Designing a minibinder against a putative phage metallopeptidase domain

The surface this binder covered was largely hydrophobic, formed by a helical stretch, several neighboring strands and their loops. It belonged to a putative phage metallopeptidase domain-containing protein from Bacillota. Every structure and binding effect here was evaluated by computer, and none was measured.

The target sequence: MSSDNSRIVVVDEWNGKYVINDAYRPIAEALVCKFEELKHVPVKAILFIDNTEGTGKSMNKIKYAQIGKVPEKWQEIIYQVTGRTFQYFMEIFKRNIREMSREQIIALVYHELRHIDYDGGLKHHDIEDWSEMVYGLGLNWSSTKTVIPDLLAEGIDWSNINEMGQQKLFKDNRTLRVIK

The starting binder, 65 residues long: MPLPPNMTLEELEEWLEANGYFDELDDLDEDDYGGEDPEAAKEKMKRLMVRLLFQLRRRAQEEQQ

In silico complex, binder last:
């Protein structure tokens, strides 16, 4: 099995429910380097997992991903096995993200990383979503067929996300030469 | 206490139970894993942790080759 094209492809056991998928790691690394509110997140300590069979349905809502803490005793035995310390895991419900675009998967990873607080604990949303995502991407950023900006694109940040996205579509060359 | 080599998933689960690794899971804060029924959340966490350890061990062994 090839691993170089397999962001979502199972590389270990094709029948396994939980599959380690490091394809999300470069995305998370780029996000924490770019966004100030994520700079405290220890991406090296996050284990990325596809849930290949779960429906992600809980209390009349569909989950696309979730993040959890690895218990301390388990951190130690995983360290004995791998030489690495994992403090968190991010579980992606593979069946629910099947039709997400690259940009939506990037936003999803951002969304889950925001749960990690500065003290290492997990924090909850104050209004079901992070305010930057609501104001910048809209409430439906994760919905099928929704088009959103590439959060990793150069020059895109929360302060300019609506204007820069449209400006790159219409006038990217003219904007660089004409400063008003 | 190192893990014995070449365990099946079921053997690993039995070893972890015998060595008290699931006792820590009973003390987990449910907020850390979602707002599901507490007993279901604990069982899901147990299954997740066992399978993750199994896969991480296999990947570490393969990388040594």

At the outset, the binder's first two helices lay against target residues Pro71 to Ile77. Its third helix reached from target Trp74 and Ile78 across to strand residues such as Tyr18, Ile20 and Phe89. Each variant was built on the best design so far, the baseline, and compared with it.

1. For binding to the target, Y21E with Q55D was predicted to be severely detrimental, and the baseline stayed. Binder Tyr21, in helix 2, had rested on target Lys73, Trp74 and Ile77, while Gln55, in helix 3, had hydrogen-bonded to the backbone of target Tyr18 and Ile20. The variant could not be placed with confidence. Carboxylates probably suited these sites poorly, though either change could have been responsible.

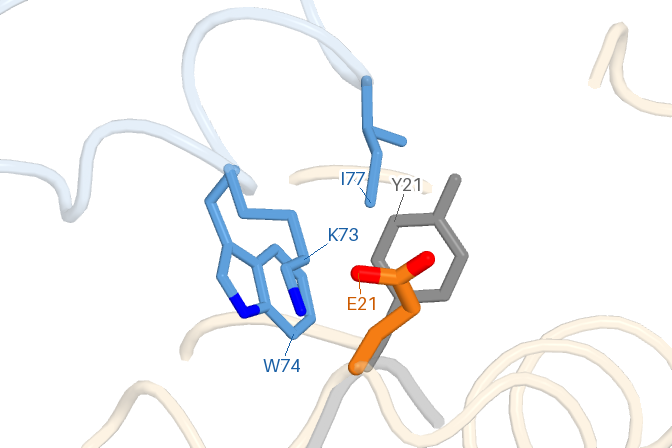
Y21E beside target Lys73, Trp74 and Ile77, with the old side chain gray, the new one orange and target residues blue. Throughout, dashed lines are the polar contacts of just the one model drawn; the text follows the consensus of the predictions, so the two can differ.

2. The model said L28I left the interface essentially intact, so it was not kept. The binder's loop leucine had touched target Pro71, whereas isoleucine found no lasting partner. That contact seemed dispensable.

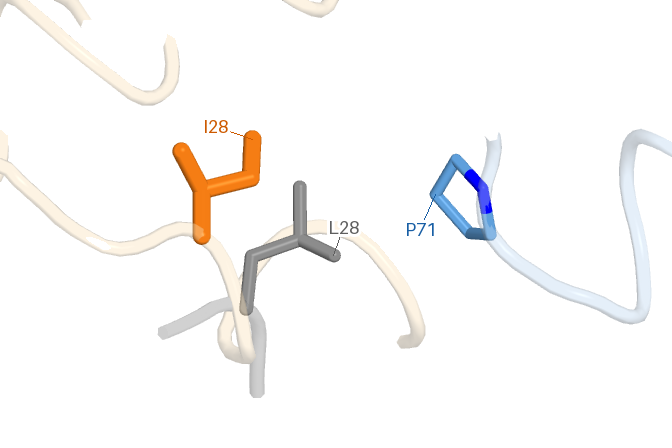
L28I with target Pro71.

3. The predicted binding call for L48M was a gain, and this variant became the baseline. In binder helix 3, methionine lay against target Tyr18 and Phe89, just as leucine had. Nearby, binder Lys44 gained contact with Tyr18 while binder Arg51 lost it. A flexible, unbranched side chain may have fitted the two rings better.

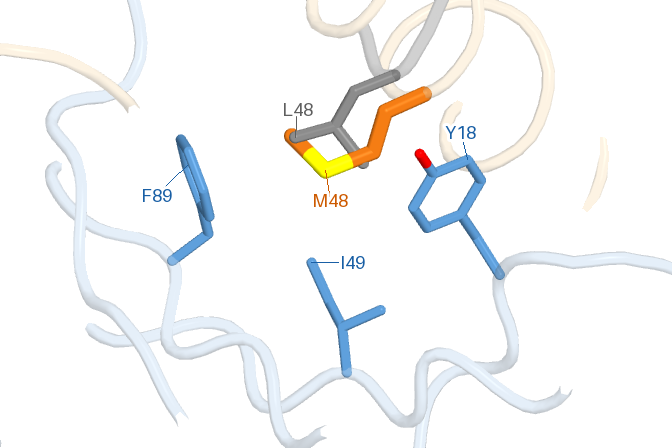
L48M among target Tyr18, Ile49 and Phe89.

4. P2Q with D32Y was computed to be neutral for binding and was set aside. Binder loop position 2 only grazed target Gln80 either way. In another loop, Tyr32 settled on target Gln66, where aspartate had made only glancing contacts, but binder Tyr33 lost target Gln66, Phe89 and Glu91. The gain and losses may have cancelled.

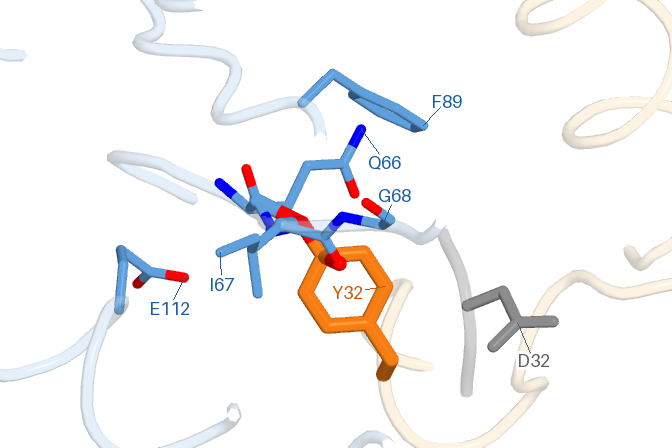
D32Y near target Gln66, Ile67, Gly68, Phe89 and Glu112, with the old binder laid onto the new pose.

5. According to the model, L3I with F54Y left binding about where it was, and neither was retained. Binder Ile3 kept the loop's backbone hydrogen bond to target Gln80 and added contact with target Ile77. In helix 3, Tyr54 lost the hold that phenylalanine had on target Trp14, perhaps offsetting that addition.

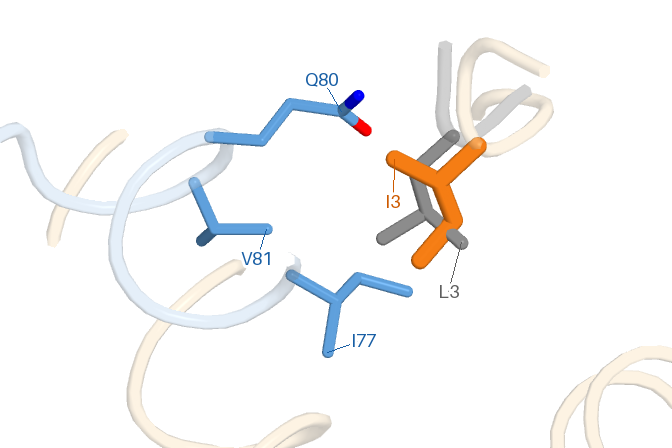
L3I with target Ile77, Gln80 and Val81.

6. For R51Q with R57Y, both in helix 3, the computed call was a gain, and both entered the baseline. Binder Arg51 had only brushed target Tyr18; glutamine hydrogen-bonded to its backbone and lay against target Trp14. Tyr57 made less contact with target Val81 than arginine had. An amide pairing with a strand's backbone was the more plausible benefit, but neither change was tested alone.

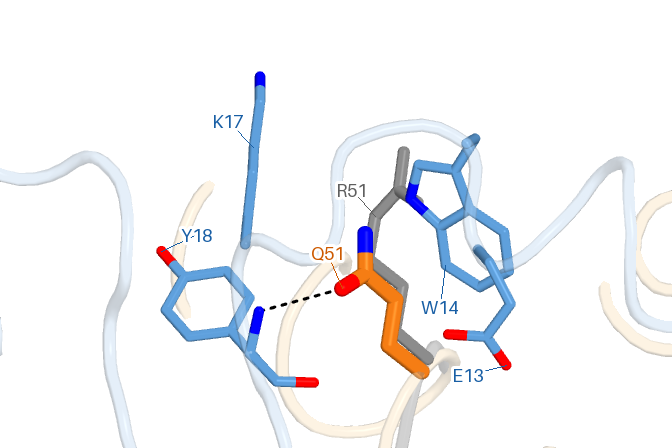
R51Q beside target Glu13, Trp14, Lys17 and Tyr18.

7. P2R with D32E was expected to be neutral for binding, and the baseline held. Binder position 2 still scarcely reached target Gln80. Glu32 met target Lys63, where aspartate had skimmed target Gln66 and His124, while binder Tyr33 lost target Phe89. Even an oppositely charged neighbor brought no evident net benefit.

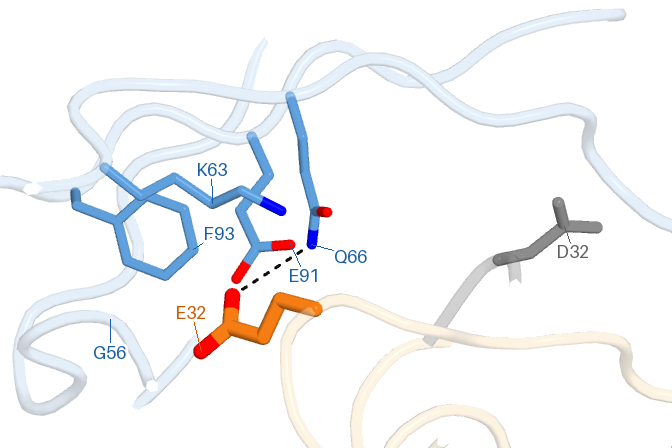
D32E near target Gly56, Lys63, Gln66, Glu91 and Phe93, with the old binder laid onto the new pose.

8. The model said Q51R with L52Y greatly weakened the interface, and the variant was dropped. Binder Arg51 touched target Trp14 and Tyr18 but lacked glutamine's backbone hydrogen bond. Binder Leu52 had nestled against target Ile20, Leu47 and Ile49; tyrosine traded Ile20 for Phe89. Earlier baselines had tolerated Arg51, so I suspect the bulky, polar ring in an aliphatic patch, though both changes may have contributed.

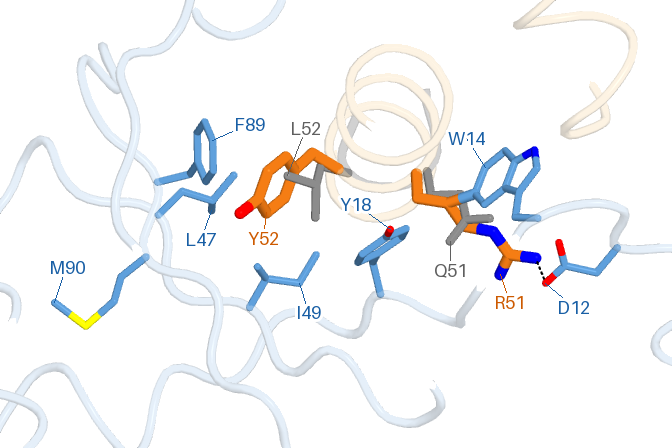
L52Y and Q51R among target Asp12, Trp14, Tyr18, Leu47, Ile49, Phe89 and Met90.

9. The predicted call for A40E was little or no change, and alanine stayed. Neither residue at this position in binder helix 3 made sustained contact with the target, so the new charge apparently had nothing to act on.

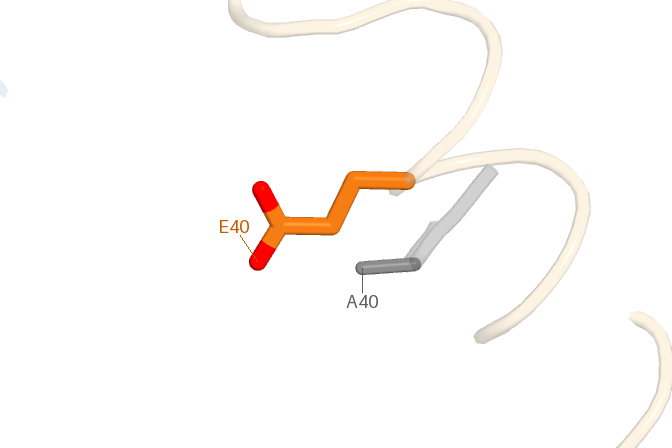
A40E, with no target residue close enough to be drawn.

10. For binding, P2K with Y33F was modelled as neutral and was not carried forward. Binder Lys2, like proline, merely skimmed target Gln80. Binder Tyr33 had leaned on target Gln66 and Phe89, and phenylalanine held neither, suggesting that this loop contributed little.

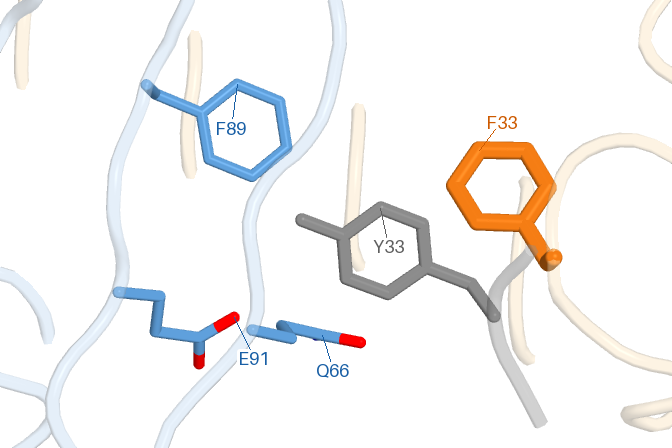
Y33F with target Gln66, Phe89 and Glu91.

11. In the model, L53N with Q61I weakened the interface sharply, so the baseline remained. In helix 3, binder Leu53 had sat against target Trp74, Ile77 and Ile78. Asparagine kept only Trp74, and binder Tyr21 lost its packing on that ring. Position 61 had no stable target contact before or after, so the likelier cause was a polar amide in a greasy site.

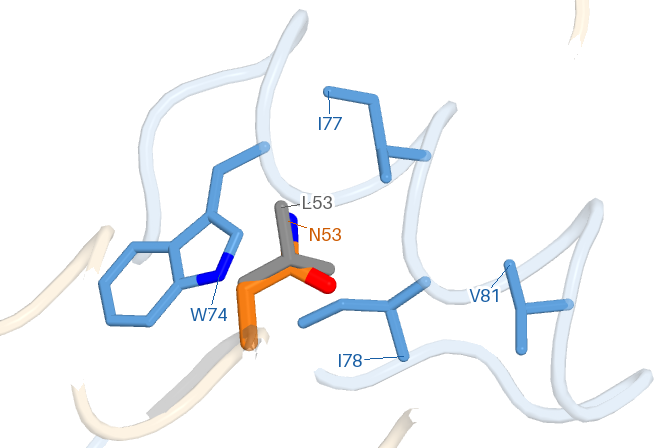
L53N among target Trp74, Ile77, Ile78 and Val81.

12. The computed call for F54L was a loss, and phenylalanine stayed. Binder Phe54 had lain against target Trp14; leucine hardly reached it, and binder Leu9 lost that tryptophan too. Ring size may have mattered, since the variant containing Tyr54 had fared about as well as its baseline. That tyrosine had also lost Trp14, however, so contacts alone did not explain the difference.

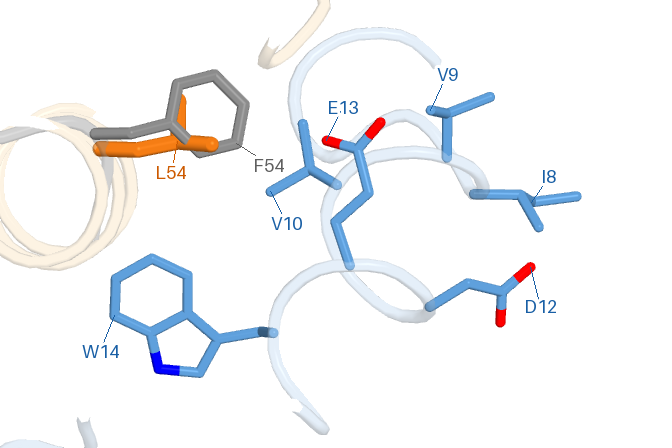
F54L near target Ile8, Val9, Val10, Asp12, Glu13 and Trp14.

13. P2R alone was predicted to be neutral for binding and was not adopted. Binder Pro2 had grazed target Gln80, and arginine made no persistent contact. As with glutamine and lysine, this position near the chain's start seemed too peripheral to matter.

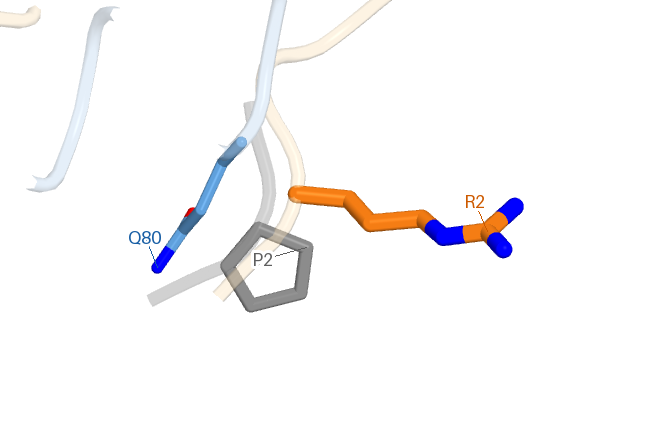
P2R with target Gln80.

14. The model said L9Y with L25I strengthened the interface, and both joined the baseline. In binder helix 1, Tyr9 kept leucine's contact with target Trp14, now offering an aromatic ring. In helix 2, Ile25 packed against target Trp74, where leucine had only brushed that residue and target Pro71. Binder Leu3 also regained its backbone hydrogen bond to target Gln80. A better fit at either tryptophan could have explained the gain.

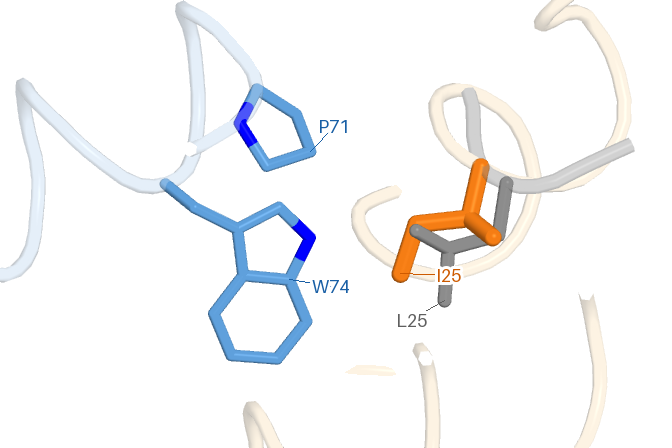
L25I beside target Pro71 and Trp74.

15. For R47E with M49F, both in helix 3, the predicted call was essentially no change, and the baseline stood. Binder Arg47 had sat near the like charge of target Lys17; glutamate removed that pairing and touched target Tyr18. Phe49 kept methionine's contacts with target Trp74 and Phe89 and added Val70 and Pro71. The contacts did not explain why nothing improved.

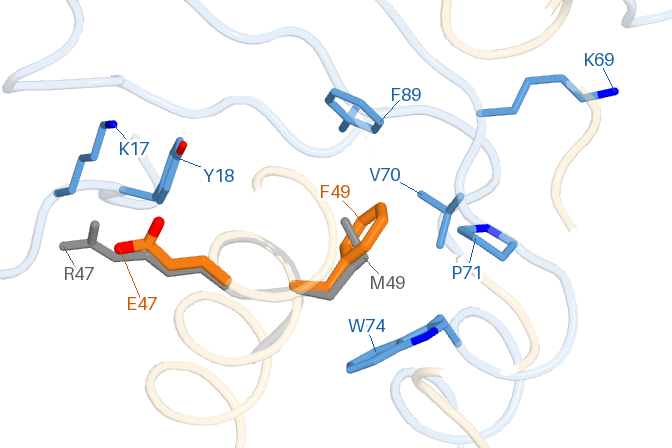
M49F and R47E among target Lys17, Tyr18, Lys69, Val70, Pro71, Trp74 and Phe89.

16. On its own, M49F was computed to be neutral for binding, so methionine stayed. The binder's new ring again added target Val70 and Pro71, while binder Met45 moved from target Phe89 to Pro71. The site seemed to accept either hydrophobic residue, and by comparison R47E had apparently done little.

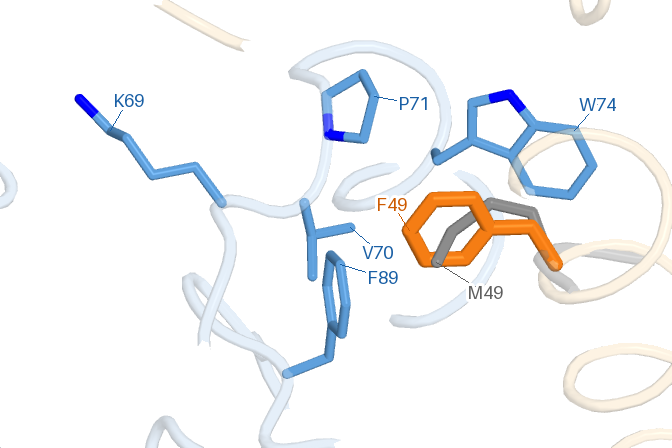
M49F with target Lys69, Val70, Pro71, Trp74 and Phe89.

17. The model said N19W left binding much the same, and it was not kept. Binder Asn19, in helix 1, had made a backbone hydrogen bond with target Lys73, while tryptophan made no regular contact. That bond seemed to count for little.

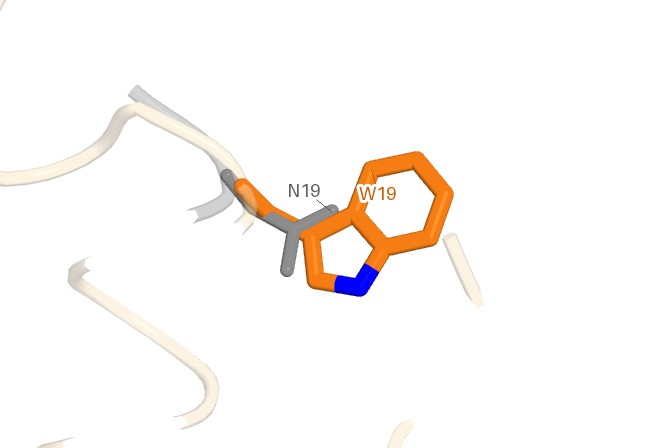
N19W, with no target residue near enough to be drawn.

The best design overall was variant 14, carrying L9Y, L25I, L48M, R51Q and R57Y. Its interface was predicted with confidence, and its computed binding was far better than that of the starting binder.

The final sequence: MPLPPNMTYEELEEWLEANGYFDEIDDLDEDDYGGEDPEAAKEKMKRMMVQLLFQLYRRAQEEQQ

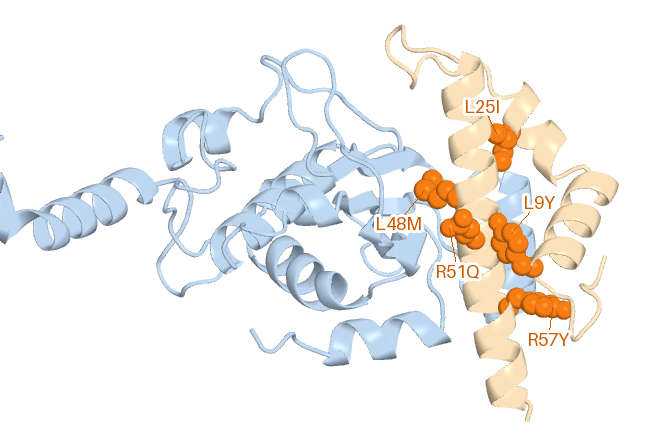
The whole final complex, with the target pale blue, the binder pale orange and side chains that differ from the start as orange spheres.

So what did this target want? The predictions favored hydrophobic cover for the target's Trp74, Ile77 and Ile78, supplied by binder Tyr21, Phe22, Ile25, Met49 and Leu53. Over the strands, the favored design placed leucines at binder positions 52 and 56 against target Ile20 and its aliphatic neighbors, and methionine at 48 against target Tyr18 and Phe89. Target Trp14 was met by binder rings at 9 and 54, while binder glutamines at 51 and 55 hydrogen-bonded to the target backbone around Tyr18. Of the retained changes, only L48M showed its predicted benefit in isolation.

The predictions were largely indifferent to the changes tried at binder positions 2, 19, 28, 32, 33 and 40. They disfavored leucine at 54 and, with the caution that these came in paired changes, acids at 21 and 55, tyrosine at 52 and asparagine at 53. Above all, they favored a close-fitting hydrophobic core, with neutral amides where the target offered its backbone.